# Editing a nanobody against a DsrE family protein

The nanobody covered a surface of the DsrE family protein from Acidiferrobacter thiooxydans where helices, strands and connecting loops met. Arginines and lysines were plentiful there, interspersed with nonpolar side chains and exposed backbone.

Target sequence: MPTPTFFRGKVLKAVIEVDSAAPARWNYAVAVLSNIEKAFGKNPRRYRLELVAFGPGIRMLSIWSDAHNRMALTQLAAHGLKIRACHNAMLANHLTRKDIFAFARVVPAGVLEIARKEMQGYVALKP

Starting nanobody: QVQLQESGGGLVQAGGSLRLSCAASGRTFIIRTMGWFRKAPGKEREFVAAILWSSGSTYYADSVKGRFAFSRDNAKNTVYLQMNSLKPEDTAVYYCVAGFDDDEDSIEEYDYDYWGQGTQVTVSS

A model of the two together, with the target as the first chain:
């Protein structure tokens, strides 16, 4: 199906919230991100995408996560997905920088990063 | 992936000038902002300046406004930071950075996904 006419001449700016430790929820978040990219012809000039993992969702960014998740995030990051790890969530889950993917940047607080992105014109989406 | 290579650092007397260069290579078409951070001994990394890739708009930290000028060479995927009226307080390792945001308030370290290895600037009294 074609991309809605509303997006013609616009750049979609979206921040994706991940707050679940369940791999099924991670798989859905990956699918949503992939579908957005496809909807815009994988043209990185048409969208700005960021994923923020916080709360229990921080486990999605662990290098010890399942192989499907690791491969999917690696591919999305290579395509320009911004990936942000909540430092407070890392502490609460006993994770250090060595446990988190190298392509993920650590932010002080995930909810503040989401708020900052919304103030910059990103829409927050919770798959 | 994007690689960043800085050059132009060195030792200079207070009041002097240096020009830093940063060349981007690799998947440069995804870059929307290039900039500079610096790390002085005993201090946290701080934002210095950035340029929006598409428009050429520049923005600066208050501490360097009027003294530093950022420019680019589109033909070579290269940006320049002209640093004038240098002070001992400008002594730091300067890092070239690149990111995917095109907002003029991208001043946080984590707004920039790609970082060079850094070039030393030393300003003597």
């Amino acid at each position: 199906m074609p991309t809605p006419t509303f997006f013609r001449g616009k750049v979609l700016k979206a921040v994706i919230e991940v707050d679940s430790a369940a791999p099924a929820r991670w798989n859905y978040a990956v699918a949503v991100l992939s579908n957005i990219e496809k909807a815009f012809g994988k043209n990185p000039r048409r969208y700005r995408l960021e994923l923020v993992a916080f709360g229990p969702g921080i486990r999605m960014l662990s290098i010890w996560s399942d192989a499907h998740n690791r491969m999917a995030l690696t591919q999305l990051a290579a395509h320009g997905l911004k990936i942000r790890a909540c430092h407070n969530a890392m502490l609460a889950n006993h994770l250090t920088r060595k446990d988190i993917f190298a392509f993920a940047r650590v932010v002080p607080a995930g909810v503040l990063e989401i708020a900052r992105k919304e103030m910059q014109g990103y829409v927050a989406l919770k798959p | 992936q994007v690689q960043l290579q800085e050059s132009g650092g060195g030792l200079v007397q207070a009041g002097g000038s240096l020009r830093l260069s940063c060349a981007a290579s690799g998947r440069t078409f995804i870059i929307r902002t290039m900039g500079w951070f610096r790390k002085a001994p005993g201090k946290e990394r701080e934002f210095v300046a950035a340029i929006l890739w598409s428009s050429g708009s520049t923005y600066y930290a208050d501490s360097v406004k009027g003294r530093f000028a950022f420019s680019r060479d589109n033909a070579k995927n290269t940006v320049y930071l002209q640093m004038n009226s240098l002070k001992p307080e400008d002594t730091a390792v300067y890092y070239c950075v690149a990111g995917f945001d095109d907002d003029e308030d991208s001043i946080e370290e984590y707004d920039y996904d790609y970082w060079g290895q850094g070039t030393q600037v030393t300003v003597s009294s």

All structures and binding outcomes were computed rather than measured, with each verdict resting on an assessment of the predicted interface. Each round edited the best design so far, the incumbent, and was judged against it. Residues are numbered sequentially along each chain, without an antibody numbering scheme.

## 1. Tyr112Arg

With Tyr112Arg in place, the binder was predicted to fall far short of the starting design. The original tyrosine, in CDR3, had only grazed target Arg105, yet the variant could not be placed reliably on the target. A positive charge near that arginine may have been repelled, although so slight a contact could not establish the cause.

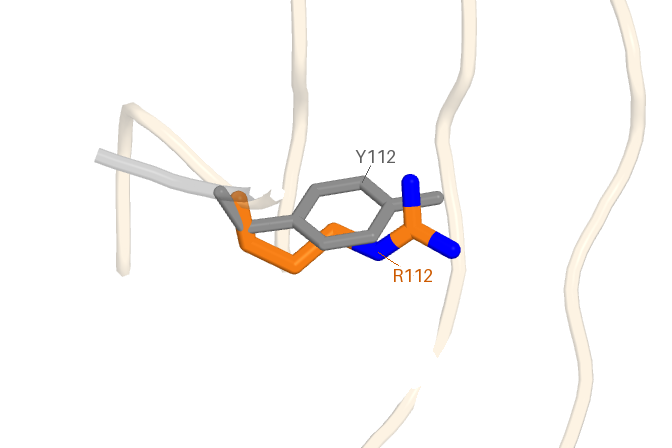
The Tyr112Arg site, with the old side chain gray and the new one orange; target residues, blue in other close-ups, were too distant to draw. Here and below, any dashes link polar atoms that lie close in one sampled model; the text counts only contacts that most of the models share.

## 2. Phe100Asn

In the model, Phe100Asn left the binder far better at binding the target, and the variant became the incumbent. The CDR3 phenylalanine had rested against target Gly80 and Lys82. Asparagine still touched Lys82, but also hydrogen-bonded to the Gly80 backbone and, through its own backbone, to Lys82. Binder Ile30 settled against Gly80 as well.

A small polar group apparently suited this exposed backbone better than a ring, even though binder Asp101 lost its salt bridge to target Lys82 and binder Asp105 its hydrogen bond to target Gln120.

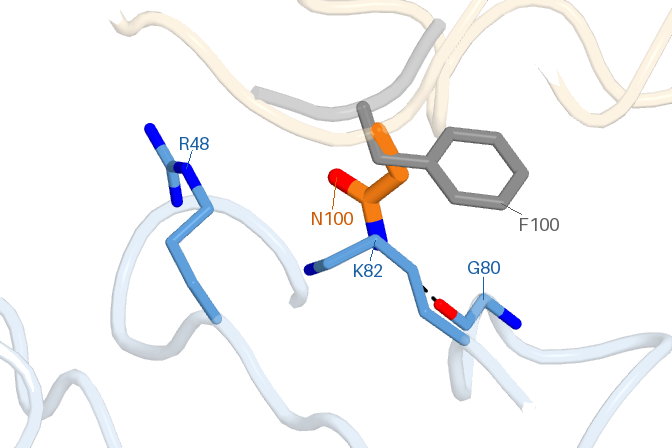
Phe100Asn beside target Arg48, Gly80 and Lys82.

## 3. Asp111Gln

The Asp111Gln variant was predicted to be much less able to bind and was set aside. In the incumbent, this CDR3 aspartate formed a salt bridge with target Arg116; with glutamine, no dependable binding arrangement emerged. An amide can form hydrogen bonds but carries no charge, which suggested that the ionic pairing mattered, though the extra length may also have interfered.

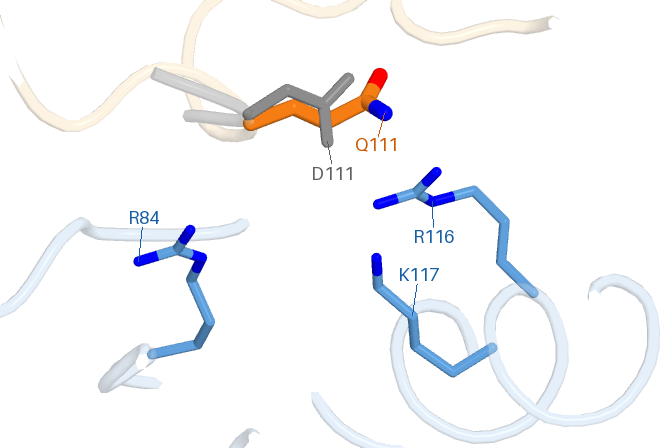
Asp111Gln with target Arg84, Arg116 and Lys117.

## 4. Tyr110Phe and Asp111Arg

When the binder carried Tyr110Phe and Asp111Arg, its computed affinity fell steeply, and the incumbent stood. Tyr110, in CDR3, had lain against target Val107 and Pro108 while its backbone hydrogen-bonded to target Arg84. The variant's position on the target was uncertain. Phenylalanine preserved the ring, whereas arginine reversed the charge facing target Arg116, making the latter the likelier culprit, but the round did not separate them.

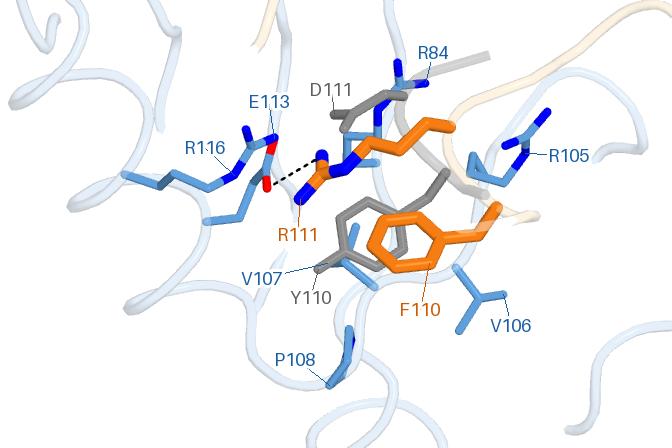
Tyr110Phe and Asp111Arg among target residues including Arg84, Val107, Pro108 and Arg116.

## 5. Asp102Glu

The Asp102Glu mutant looked like a step backward in the prediction and was not kept. Either acid at this CDR3 position formed a salt bridge with target Arg48, but with glutamate, binder Ile30 lost its contact with target Gly80. Accommodating the longer side chain may have shifted the neighbouring loops.

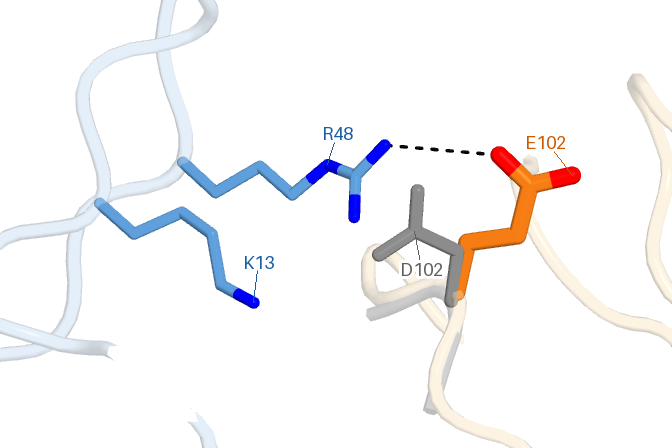
Asp102Glu near target Lys13 and Arg48.

## 6. Asp101Gly

With Asp101Gly in place, the modelled binder underperformed the incumbent. This CDR3 aspartate had packed against target Lys82 and Tyr122, hydrogen-bonded to that tyrosine and formed a salt bridge with target Lys117. Glycine merely brushed Lys82, and binder Arg32 also drew away from target Arg45. Binder Asp105 recovered its hydrogen bond to target Gln120, apparently too little to replace a well-engaged carboxylate.

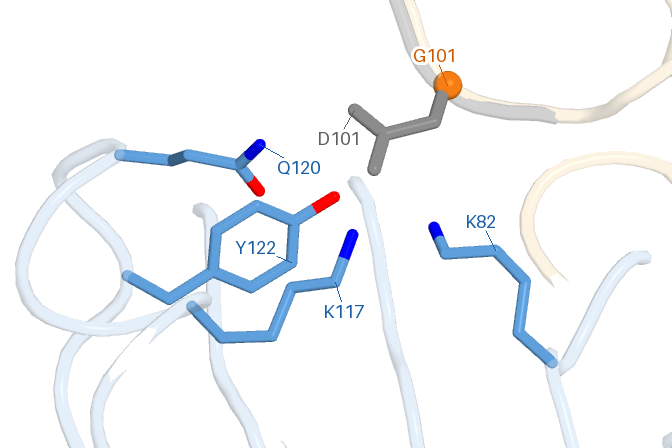
Asp101Gly with target Lys82, Lys117, Gln120 and Tyr122.

## 7. Tyr110Thr and Asp111Asn

In the model, Tyr110Thr and Asp111Asn together left the binder far worse at binding, and neither was retained. No trustworthy complex was obtained. Threonine offered less surface than tyrosine to target Val107 and Pro108, while asparagine kept the shape of aspartate without the charge that paired with target Arg116. Either loss could have been responsible.

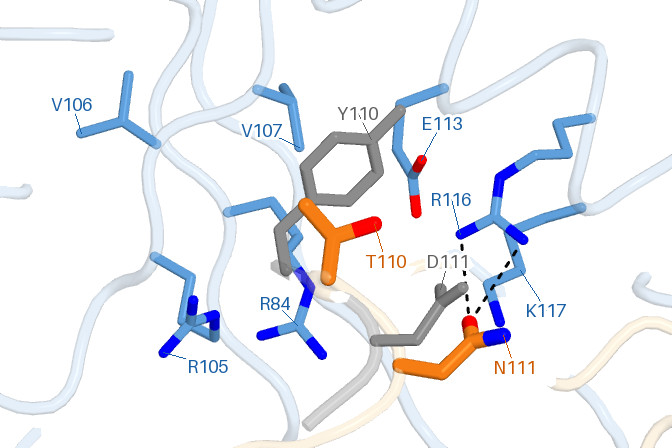
Tyr110Thr and Asp111Asn facing target residues including Arg84, Val107, Arg116 and Lys117.

## 8. Tyr110Gly

The Tyr110Gly variant was expected to be far less able to bind than the incumbent. Here binder Asp111 was intact, yet the model still found no convincing placement, so removing the tyrosine side chain was damaging in itself. Glycine left nothing to cover target Val107 and Pro108, and its flexibility may have loosened the backbone that bonded to target Arg84.

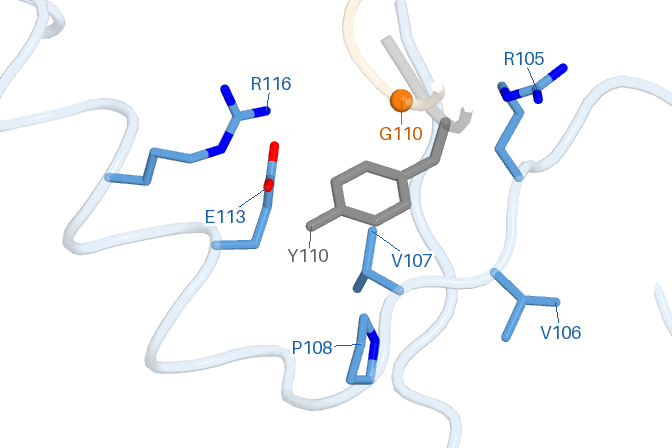
Tyr110Gly opposite target Arg105 through Pro108, Glu113 and Arg116.

## 9. Ser54Asp

Once the binder carried Ser54Asp, its predicted affinity rose, and the edit joined Phe100Asn in the incumbent. The CDR2 serine had made no persistent contact, whereas aspartate formed a salt bridge with target Arg45. Pairing an idle position with a basic neighbour probably explained the gain, which came although binder Asp111 now lay near the similarly charged target Glu113.

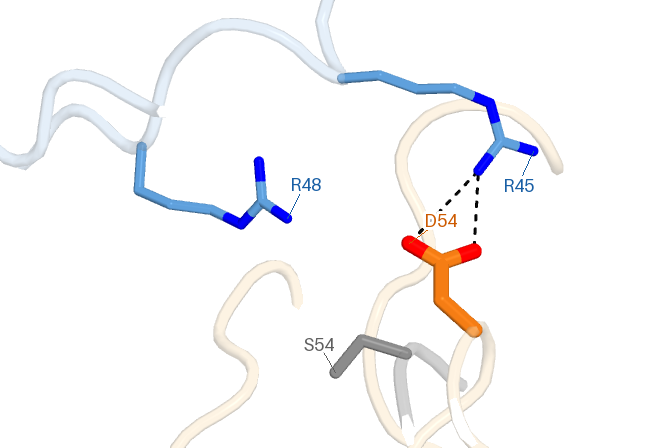
Ser54Asp beside target Arg45 and Arg48.

## 10. Asp113Gly

The Asp113Gly mutant looked like a large step backward in the model and was discarded. The CDR3 aspartate had formed a salt bridge with target Arg84 and, through its backbone, a hydrogen bond with target Arg105. Glycine scarcely reached Arg105.

Further away, binder Gln1 and Ile30 lost their respective contacts with target Ala78 and Gly80, binder Asn100 lost its backbone bond to target Lys82, and binder Asp101 approached the acidic target Glu50. The aspartate thus seemed to help seat the wider interface.

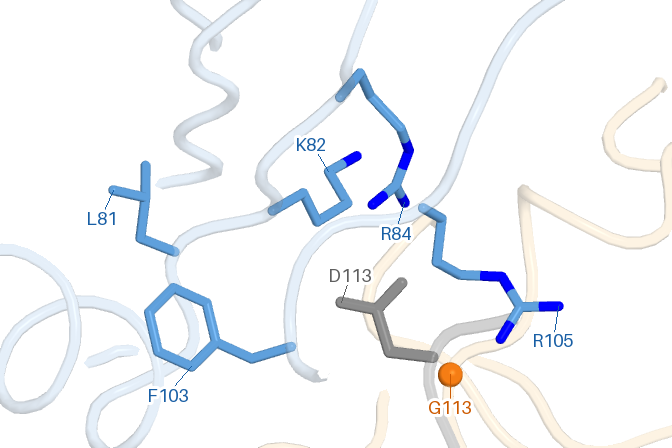
Asp113Gly with target Leu81, Lys82, Arg84, Phe103 and Arg105.

## 11. Tyr110Asn

With Tyr110Asn in place, the binder was predicted to trail the incumbent by a wide margin. Asparagine preserved the backbone hydrogen bond to target Arg84 and added hydrogen bonds to target Arg105 and the backbone of target Val106, but the packing against Val107 and Pro108 disappeared. As with glycine, the result pointed to the ring's nonpolar surface, for which these polar contacts seemed a poor substitute.

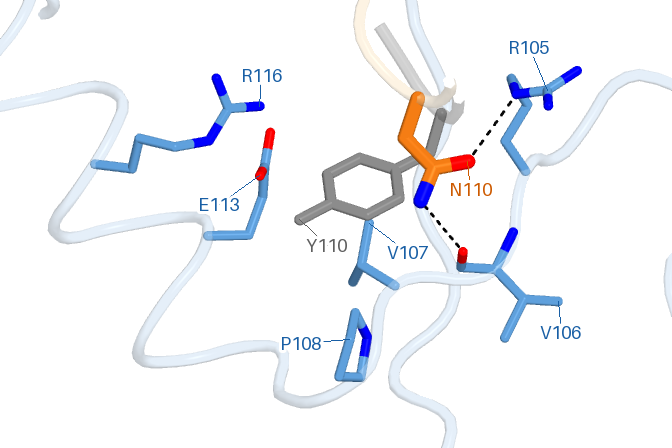
Tyr110Asn alongside target residues including Arg105, Val106, Val107 and Pro108.

## 12. Asn100Ile and Tyr110Ser

In the model, Asn100Ile with Tyr110Ser made the binder much worse at binding, so the incumbent remained. The variant had no well-defined position on the target. Isoleucine's side chain could not hydrogen-bond to the backbone of target Gly80, and serine lacked the ring that had covered target Val107 and Pro108. Since losing that ring had already been costly alone, the effect of isoleucine remained unknown.

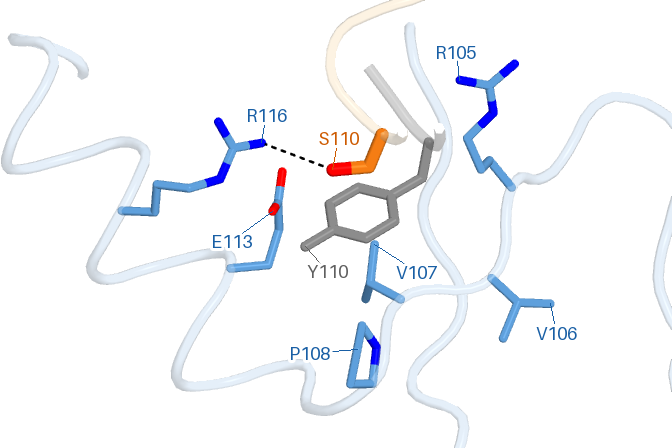
The Tyr110Ser edit near target Arg105 through Pro108, Glu113 and Arg116.

## 13. Asp105Trp

The Asp105Trp variant was computed to be far less able to bind and was dropped. In this incumbent, the CDR3 aspartate again hydrogen-bonded to target Gln120, while tryptophan found no lasting partner. Binder Arg32 also lost its contacts with target Pro44 and Arg45, and binder Asp54 its salt bridge to Arg45. Because the Gln120 bond had been expendable in round 2, wider displacement by the bulky ring, or the loss of negative charge, seemed a better explanation.

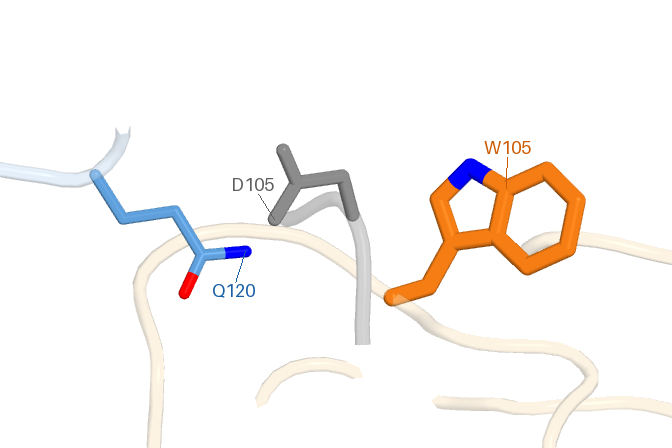
Asp105Trp next to target Gln120.

## 14. Asp103Asn

When the binder carried Asp103Asn, its predicted affinity held about steady, and the incumbent kept its aspartate. That CDR3 residue formed a salt bridge with target Lys13 and rested against target Gln120. Asparagine maintained the packing and hydrogen-bonded to both, while binder Asp111 was no longer close to target Glu113. These changes apparently balanced the missing charge.

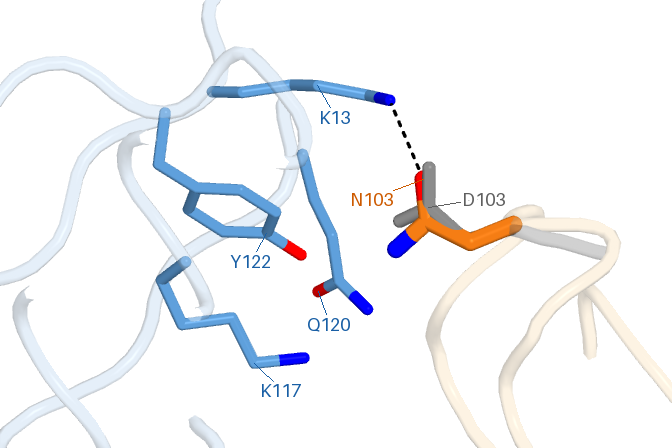
Asp103Asn among target Lys13, Lys117, Gln120 and Tyr122.

## 15. Arg32Leu and Ser106Asn

The mutant combining Arg32Leu and Ser106Asn looked like an improvement in the prediction, and both edits were carried forward. In CDR1, Arg32 had hydrogen-bonded to the backbone of target Pro44, but held a positive charge beside target Arg45 and Arg48. Leucine gave up that bond and packed against the same arginines without the repulsion. The backbones of binder Phe29 and Ile31 gained hydrogen bonds to Arg45, and binder Asp54 now packed against it.

In CDR3, Ser106 had lacked a regular partner, whereas asparagine hydrogen-bonded to target Arg116 and Gln120. Both edits were plausible contributors, but neither was tested alone.

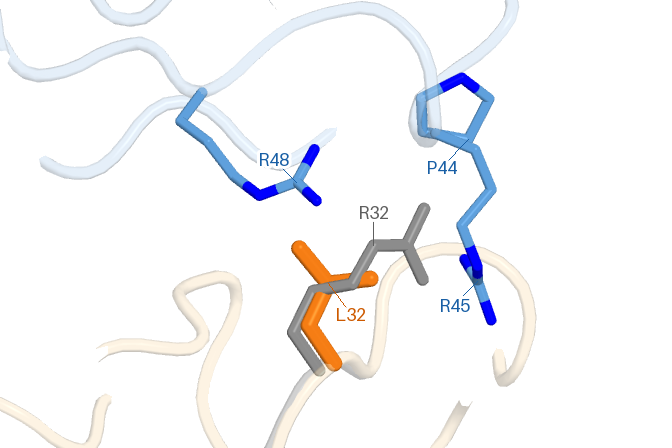
The Arg32Leu edit beside target Pro44, Arg45 and Arg48.

## 16. Asp103Lys

With Asp103Lys in place, the binder was predicted to bind less well than the incumbent. By this stage, binder Asp103 simply leaned on target Gln120. Lysine kept that contact and bonded to the Gln120 backbone, and binder Asp105 also engaged Gln120. However, the new positive charge lay near target Lys13, and binder Asn106 lost its hydrogen bond to target Arg116. Repulsion could explain why a position that had tolerated a neutral amide fared worse with lysine.

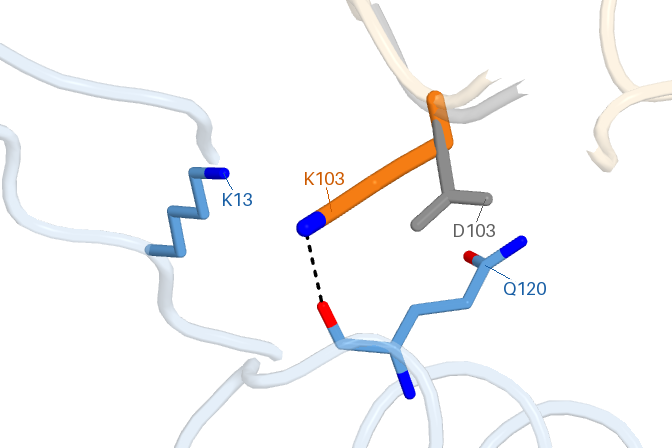
Asp103Lys with target Lys13 and Gln120.

## 17. Phe29Tyr

In the model, Phe29Tyr left the binder about as good at binding as before, and it was not adopted. Either ring at this CDR1 position lay against target Pro44. With tyrosine, binder Ile30 also reached Pro44, but the edited residue lost its backbone bond to target Arg45, and binder Asp54 and Asn100 lost their packing against target Arg45 and Gly80, respectively. The added hydroxyl found no evident partner.

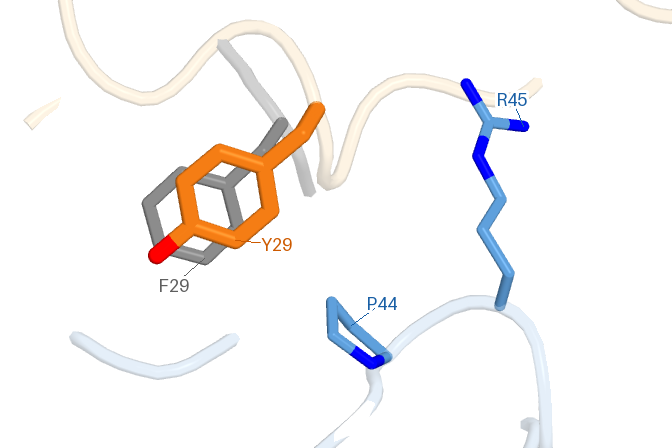
Phe29Tyr near target Pro44 and Arg45.

## The resulting design and the target's preferences

The best design emerged from round 15 and carried Arg32Leu, Ser54Asp, Phe100Asn and Ser106Asn. It was predicted to bind far better than the starting nanobody, and its interface was modelled with confidence.

Final sequence: QVQLQESGGGLVQAGGSLRLSCAASGRTFIILTMGWFRKAPGKEREFVAAILWDSGSTYYADSVKGRFAFSRDNAKNTVYLQMNSLKPEDTAVYYCVAGNDDDEDNIEEYDYDYWGQGTQVTVSS

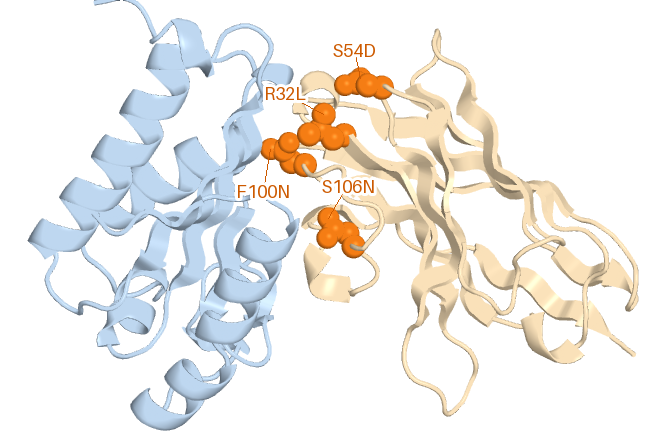
The whole final complex, with the target pale blue, the binder pale orange and the side chains that differ from the start as orange spheres.

The predictions favored a binder that met this basic surface with well-placed acids. Binder Asp54, Asp101, Asp102, Asp111 and Asp113 paired with target Arg45, Lys117, Arg48, Arg116 and Arg84, respectively. CDR3 carried most of the interface, and it did best with Tyr110 covering target Val107 and Pro108, Asn100 bonding to the backbone of target Gly80, and Tyr112 left in place. Nonpolar Leu32 against the target's arginines and Asn106 beside target Arg116 and Gln120 were favored as a pair. Binder position 103 accepted aspartate or asparagine, and position 29 phenylalanine or tyrosine.

The predictions disfavored new positive charge at binder positions 103 and 112, removal of the acids at 101, 111 or 113, a longer acid at 102 and tryptophan at 105. They also consistently disfavored giving up the ring at position 110, even when its replacement made additional hydrogen bonds.